This site is mostly a greasy, flat problem. The target presents a run of β-strand rich in aliphatic and aromatic side chains, flanked by more strand and by one face of a helix, with few charges for a binder to pair with. A nanobody must cover that surface with well-fitted nonpolar side chains and also satisfy polar groups of the strand backbone, which become costly if buried without a partner.

The target is a DUF1805 domain-containing protein from Paenibacillus, and the binder is a nanobody. The structures are models, and whether each change helped or hurt binding was likewise computed, never tested at the bench.

Target sequence: MMQMVPYILDNGKTVIGVEVKLPKTTLLVWMTDKGYIMCGALDVELLNRDLAERGILAGRAVGVRTLEQLMEAPLESVTTHAEQIGIHVGMSGKDALLLLS

Starting nanobody: EVQLVESGGGLVQPGGSLRLSCAASGSTDDINAMAWYRQAPGKGRELVAGIYKGLGTNYADSVKGRFTISRDNAKNTLYLQMNSLRPEDTAVYYCAFIKIDEVTVKLIRYWGQGTLVTVSS

Here is the predicted structure of the unmutated complex.
């Protein structure tokens, strides 16, 4: 089962949440036109190593099972390009989305 | 295809209350979120409160605890209960309905014309 939901950040901009319920796992993403935050399935090292030329702005939070949890959870890992715009490990998903919006 | 009409604005003293309504006409079956925005003179439009299908509600810090967003699905009406009003709440309030086009993954927004709220002694 898949759902898309909008959410309006404190700066008035809207982000899109995606939830995909797979067997034994739930994939979660919050995205903007510039980048995204995702649950623990995101391979941040691959993005930095093999896809660095794409300039991907992304972060990962672990231990999240809902879009609401992903919004509030601290990021465990972020891409190098995300760091360049001020997104850092420990930042909440909401604060990262503000920088990505 | 969706038309929104706000009502319930007016002049009120500080500490007073107002209830804003946003009546929708047309099909709202595919609307994913509804929100109130406001715009004070000389300022940009800001979020006041949002309500999201399957995700609950949020509020701007400046109104948290004083304002309540709610929806009556049977009447296709969005509400904003505003309590403990302050002069800083003076603004034109806009209703917005938002859907995601699932083919293009783009946001489609419908706006009302606005209703004026003035909080003054």
């Amino acid at each position: 089962m898949m759902q898309m939901v909008p959410y309006i950040l404190d700066n008035g901009k809207t982000v899109i949440g995606v939830e995909v319920k797979l067997p034994k796992t739930t994939l979660l993403v919050w995205m903007t036109d510039k980048g995204y935050i995702m649950c623990g399935a995101l391979d941040v090292e691959l993005l930095n190593r093999d896809l660095a030329e794409r300039g991907i702005l992304a972060g990962r939070a672990v231990g999240v099972r809902t879009l609401e949890q992903l919004m509030e959870a601290p990021l465990e890992s972020v891409t190098t390009h995300a760091e360049q715009i001020g997104i850092h490990v420990g930042m909440s998903g909401k604060d990262a989305l503000l920088l990505l919006s | 295809e969706v038309q929104l009409v706000e009502s319930g604005g007016g002049l009120v003293q500080p500490g007073g209350s107002l209830r804003l309504s946003c009546a929708a006409s047309g099909s709202t079956d595919d609307i994913n979120a509804m929100a109130w925005y406001r715009q004070a003179p000389g300022k940009g439009r800001e979020l006041v409160a949002g309500i999201y299908k399957g995700l609950g509600t949020n509020y701007a810090d400046s109104v948290k605890g004083r304002f309540t967003i709610s929806r009556d699905n049977a009447k296709n009406t969005l509400y904003l209960q505003m309590n403990s009003l302050r002069p800083e709440d003076t603004a034109v309030y806009y209703c917005a309905f938002i859907k995601i086009d699932e083919v293009t993954v783009k946001l489609i927004r419908y706006w009302g014309q606005g209703t004026l709220v003035t909080v003054s002694s």

Numbering is sequential along each chain, not an antibody scheme. In the starting model, CDR3 supplied most of the nonpolar cover: binder I100 reached target M4, V5, P6 and I16, while I98 sat on P6 and I8. In CDR2, the Y52 and N58 side chains hydrogen-bonded to the backbone of target I8. Each candidate below changed the best design so far, called the reference.

## Candidate 1: L107Y

L107Y, near the end of CDR3, was superior to the starting design by the score, and became the reference. L107 had covered target T14 and I16; Y107 kept only T14. Elsewhere in the loop, however, binder E102 now met M4 and V105 met M31. Those additional contacts may have offset the lost one, though this is only an inference.

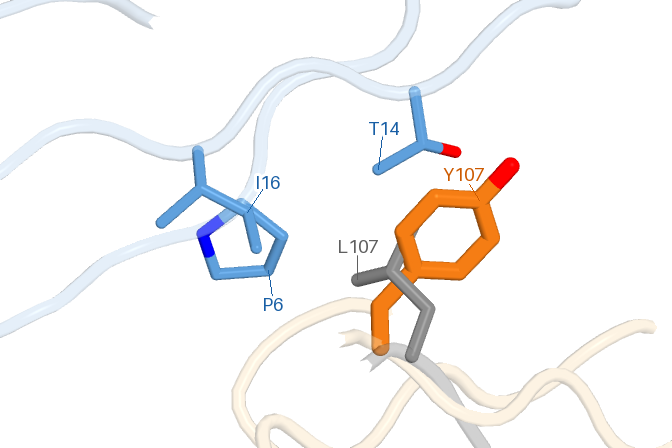
Close-up of L107Y with target residues P6, T14 and I16; the old side chain is gray, the new one orange and the target blue. Throughout, dashed lines are the polar contacts of just the one model drawn; the discussion ignores those that don't recur across predictions.

## Candidate 2: I100V

I100V, in the middle of CDR3, left predicted affinity essentially unchanged, so I100 stayed. Valine is one carbon shorter, and it held M4 and P6 but lost contact with V5 and I16. The model apparently tolerated this small loss of nonpolar cover.

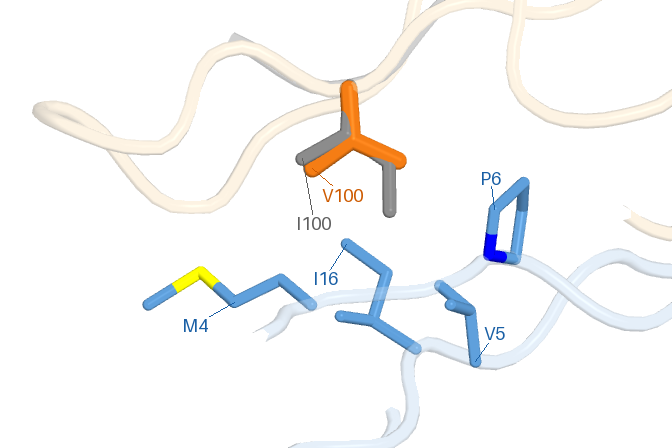
Close-up of I100V with target residues M4, V5, P6 and I16.

## Candidate 3: N58H/I100V/E102Q/Y107V

The combination N58H/I100V/E102Q/Y107V was inferior by the score, and the reference stood. In CDR2, H58 gave up N58's contacts with Y7 and the I8 backbone for a hydrogen bond to D10. In CDR3, V100 covered all four of isoleucine's target residues, Q102 added a hydrogen bond to the M4 backbone, and V107 touched both T14 and I16. Framework Y37 lost its hydrogen bond to the G12 backbone. The polar losses around N58 and Y37 may have outweighed the gains, but the four mutations cannot be separated.

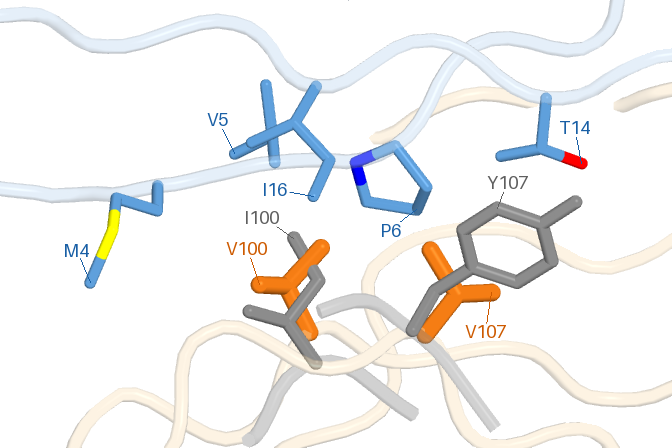
Close-up of I100V and Y107V with target residues M4, V5, P6, T14 and I16.

## Candidate 4: Y52H

With Y52H, in CDR2, predicted affinity rose, and H52 was carried forward. Histidine preserved everything listed for the tyrosine: cover on Y7 and I8, and a side-chain hydrogen bond to the I8 backbone. Around it, framework L47 gained D10 and G12 and A33 gained I8, while N58 lost its contacts with Y7. Histidine is smaller but still aromatic and polar, which may have let the neighbors settle closer; the contacts alone do not prove it.

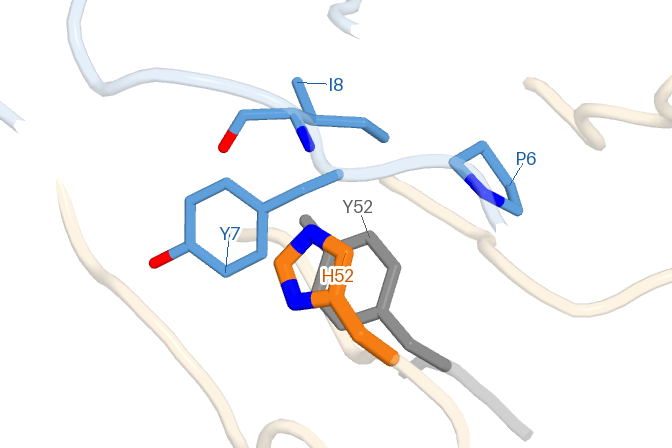
Close-up of Y52H with target residues P6, Y7 and I8.

## Candidate 5: L55M

L55M, also in CDR2, scored level with the reference, which was retained. Both side chains lay against target Y7, W30 and E68. Methionine is nonpolar like leucine, only longer and more flexible, so an even exchange is unsurprising.

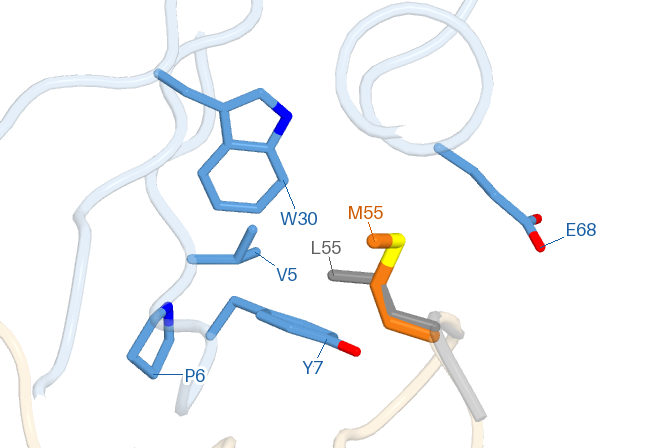
Close-up of L55M with target residues V5, P6, Y7, W30 and E68.

## Candidate 6: Y107K

Y107K brought no real change in predicted affinity, and Y107 remained. The lysine side chain formed a hydrogen bond to the T14 backbone and also reached I16, while V105 lost its contact with M31. Gain and loss may simply have balanced.

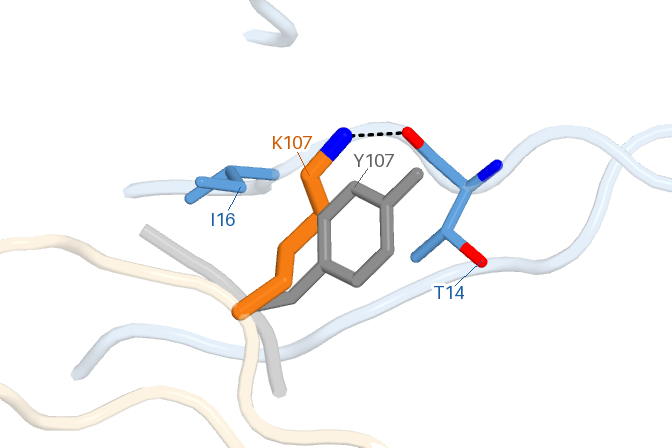
Close-up of Y107K with target residues T14 and I16.

## Candidate 7: H52P

Predicted affinity fell sharply with H52P, and H52 was kept. P52 still touched Y7, but it lost I8 and the hydrogen bond to that residue's backbone. N32 and I98 both came off P6, and N58 lost its hydrogen bond to D10. Proline's side chain cannot hydrogen-bond, which probably explains part of the damage.

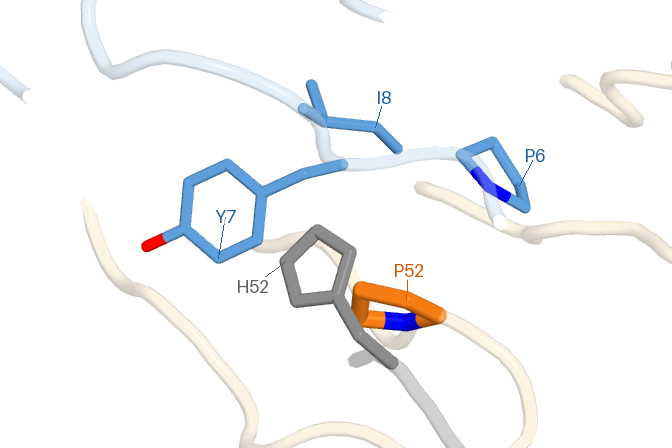
Close-up of H52P with target residues P6, Y7 and I8.

## Candidate 8: G54N

G54N, in CDR2, was neither better nor worse by any meaningful margin, and the reference was unchanged. Glycine had sat at the fringe of the interface, only grazing target E68, and asparagine did the same. The added amide found no firm partner, consistent with the flat result.

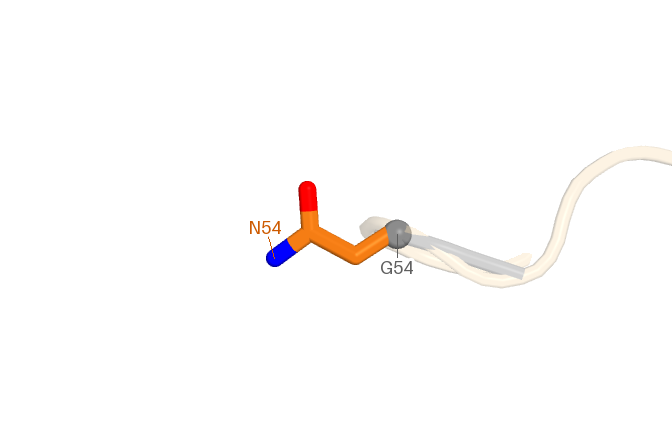
Close-up of G54N; no target residue is close enough to be drawn.

## Candidate 9: L55F/I98N/E102I/Y107V

L55F/I98N/E102I/Y107V was inferior to the reference by the score and was dropped. F55 widened its cover, adding V5 and L67 to Y7, W30 and E68, and V107 added I16. Against that, N98 exchanged contacts with I8 and T14 for a hydrogen bond to T14, and I102 lost M4. Placing a polar amide where isoleucine had covered nonpolar surface is a plausible liability, but the combination does not isolate it.

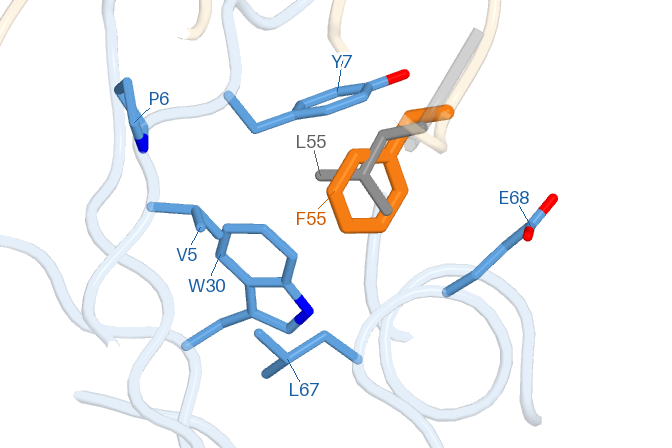
Close-up of L55F with target residues V5, P6, Y7, W30, L67 and E68.

## Candidate 10: I98F/E102D/K106W/Y107F

The CDR3 set I98F/E102D/K106W/Y107F was far inferior by the score, leaving the reference in place. Yet F98 kept P6, I8 and T14, W106 gained I16 and T32, and F107 gained I16. The recorded losses were D102's contact with M4 and V105's with M31. Three bulky aromatic side chains in one loop may have strained it, but the contacts do not account for so large a drop.

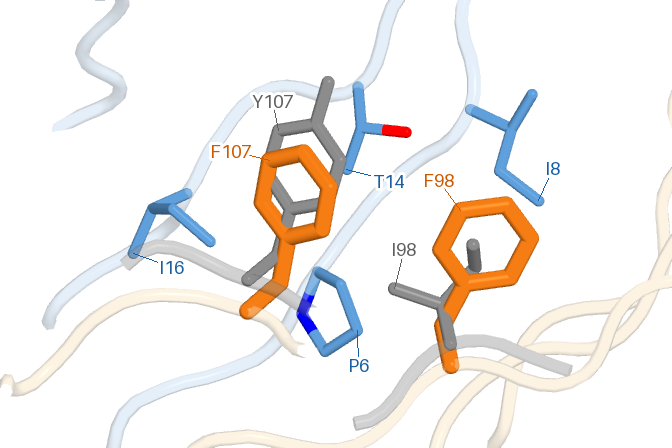
Close-up of I98F and Y107F with target residues P6, I8, T14 and I16.

## Candidate 11: G54E

G54E matched the reference in predicted affinity and was not adopted. The new side chain made only marginal contact with target Q3, whereas glycine had grazed E68. Two acidic groups repel, which may be why E54 pointed elsewhere.

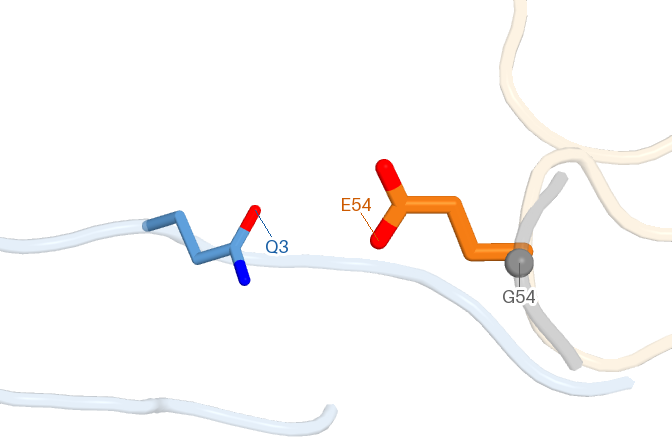
Close-up of G54E with target residue Q3.

## Candidate 12: I100W

I100W lowered predicted affinity, and I100 was retained. Tryptophan held only M4, losing V5, P6 and I16. Y107 partly filled in, touching V5 and P6 and hydrogen-bonding to the M4 backbone, but A33 lost P6, L47 lost G12 and E102 lost M4. Tryptophan was probably too large for the space isoleucine had filled.

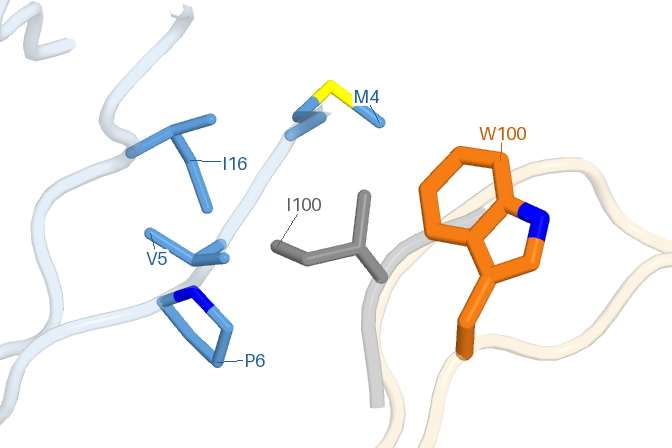
Close-up of I100W with target residues M4, V5, P6 and I16.

## Candidate 13: L55I/N58F/V105W/Y107F

L55I/N58F/V105W/Y107F caused a large fall in predicted affinity, and nothing was carried over. The model did not settle on a dependable arrangement, so contacts for the new side chains cannot be read. What was put at risk is clear: N58's hydrogen bonds to D10 and the I8 backbone, which phenylalanine's side chain cannot make, and V105's cover on M4 and M31. Which mutation did the harm remains unknown.

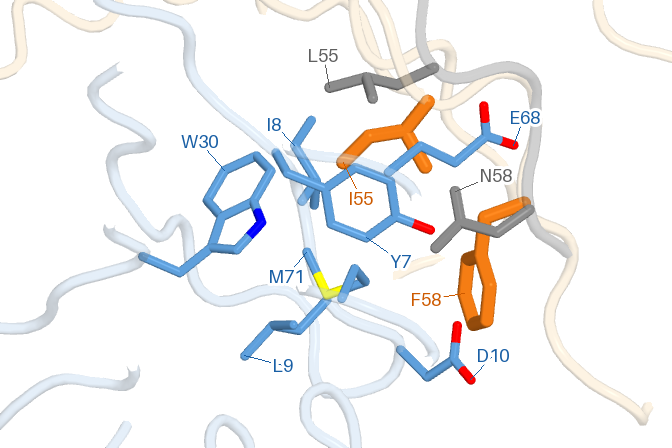
Close-up of L55I and N58F, laid onto the earlier design's pose, with target residues Y7, I8, L9, D10, W30, E68 and M71.

## Candidate 14: N32Q/G54Y/L55M/Y107V

N32Q/G54Y/L55M/Y107V was superior by the score, and all four mutations entered the reference. In CDR1, Q32 stayed on P6 and added a side-chain hydrogen bond to the M4 backbone. Y54 covered V5, where glycine had offered almost nothing. M55 kept Y7, W30 and E68 and added L67, and V107 touched I16 as well as T14. A33 lost P6 and I8, and V105 lost M31. Broader nonpolar cover plus a new polar contact is a reasonable explanation, with the credit shared. L55M alone had been neutral.

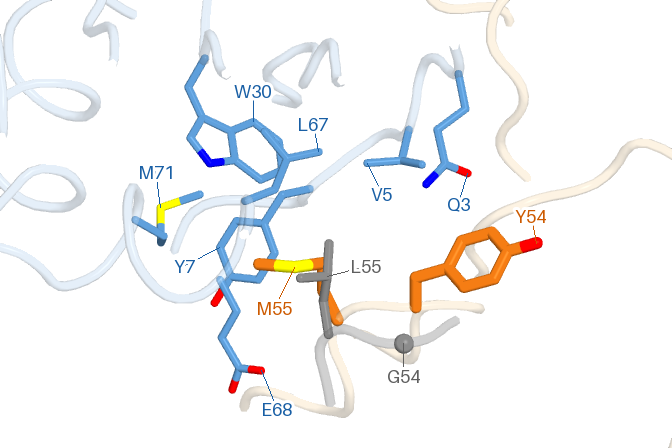
Close-up of L55M and G54Y with target residues Q3, V5, Y7, W30, L67, E68 and M71.

## Candidate 15: H52Y/Y54N/E102G/V105I

H52Y/Y54N/E102G/V105I was the weaker design by the score, so the reference held. Y52 matched histidine's contacts, and I105 still covered M4. But N54 gave up V5, G102 scarcely met M4, M55 lost L67, and N58 exchanged its D10 hydrogen bond for contacts with Y7. Loss of side-chain cover at 54 and 102 may have contributed, though no single mutation can be blamed.

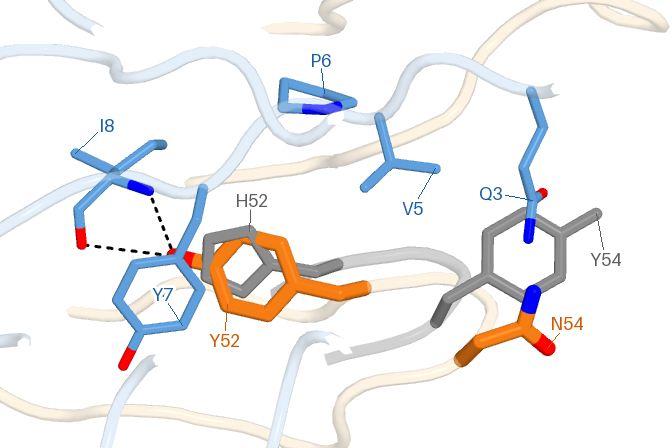
Close-up of H52Y and Y54N with target residues Q3, V5, P6, Y7 and I8.

## Candidate 16: Y54N/I100L/E102I/K106L

Y54N/I100L/E102I/K106L sent predicted affinity down steeply, and the reference stayed. N54 lost V5, but L100 met the same four residues as isoleucine, I102 still covered M4, and A33 even gained I8. K106 had only grazed I16, and L106 made no steady contact. The one clear loss, at 54, seems too small to explain the size of the fall.

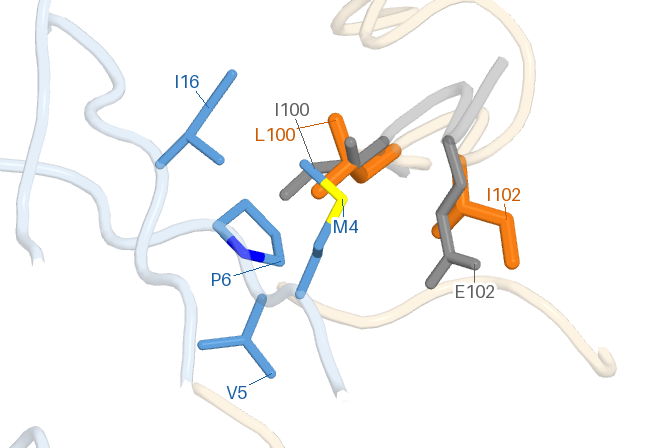
Close-up of I100L and E102I with target residues M4, V5, P6 and I16.

## Candidate 17: Y59F

Y59F, at the end of CDR2, was equivalent to the reference by the score, and Y59 stayed. Both rings only skirted target D10. Removing the hydroxyl cost nothing noticeable, suggesting that it was doing little there.

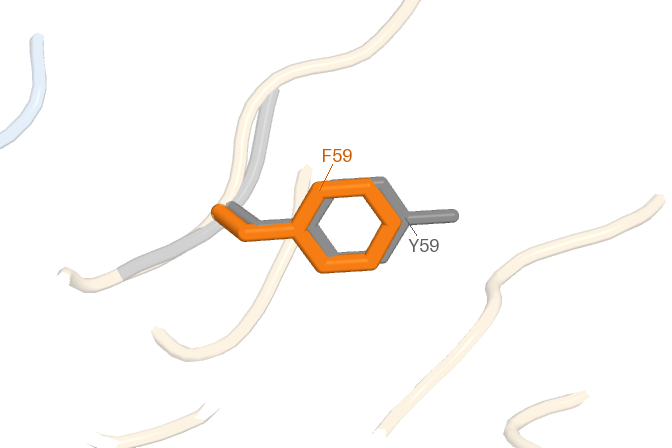
Close-up of Y59F; no target residue is close enough to be drawn.

## The best design and what this target wants

The best design was candidate 14, which carries N32Q, Y52H, G54Y, L55M and L107V relative to the start. Its predicted affinity was far higher than the starting design's, and its modelled interface was a confident one.

Best design: EVQLVESGGGLVQPGGSLRLSCAASGSTDDIQAMAWYRQAPGKGRELVAGIHKYMGTNYADSVKGRFTISRDNAKNTLYLQMNSLRPEDTAVYYCAFIKIDEVTVKVIRYWGQGTLVTVSS

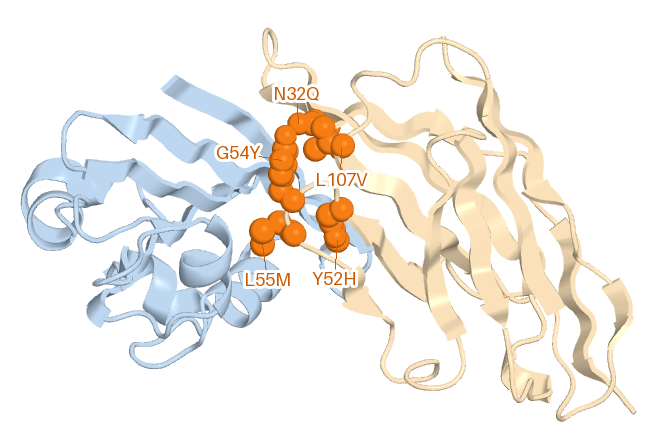
The whole final complex, with the target pale blue, the binder pale orange and the side chains that differ from the start as orange spheres.

The predictions favor a nonpolar CDR3 core. At 100, isoleucine spans M4, V5, P6 and I16; valine alone was tolerated, while tryptophan alone was worse. I98 is best left as it is, since asparagine and phenylalanine there appeared only in losing combinations. The same doubt covers E102 and V105, both of which contact M4.

CDR2 needs side chains that can satisfy the strand backbone. At 52, histidine was favored over tyrosine, and both hydrogen-bond to the I8 backbone; proline cannot, and was strongly disfavored. N58 makes a similar bond and can also reach D10. Its histidine and phenylalanine replacements both came in losing sets, so keeping asparagine is prudent rather than proven.

At 55, a flexible nonpolar side chain suits the surface formed by Y7, W30 and E68, with leucine and methionine equivalent when swapped alone. At 54, small polar or acidic additions achieved nothing by themselves, whereas tyrosine covered V5 within a winning set. Q32, from that same set, adds a hydrogen bond to the M4 backbone.

Position 107 is more permissive: tyrosine was preferred to leucine, lysine equaled tyrosine, and valine appeared in both winning and losing sets. Above all, the predictions advise against crowding CDR3 with large aromatics or giving up hydrogen bonds to the strand backbone, and they show that counting contacts alone does not foretell every outcome.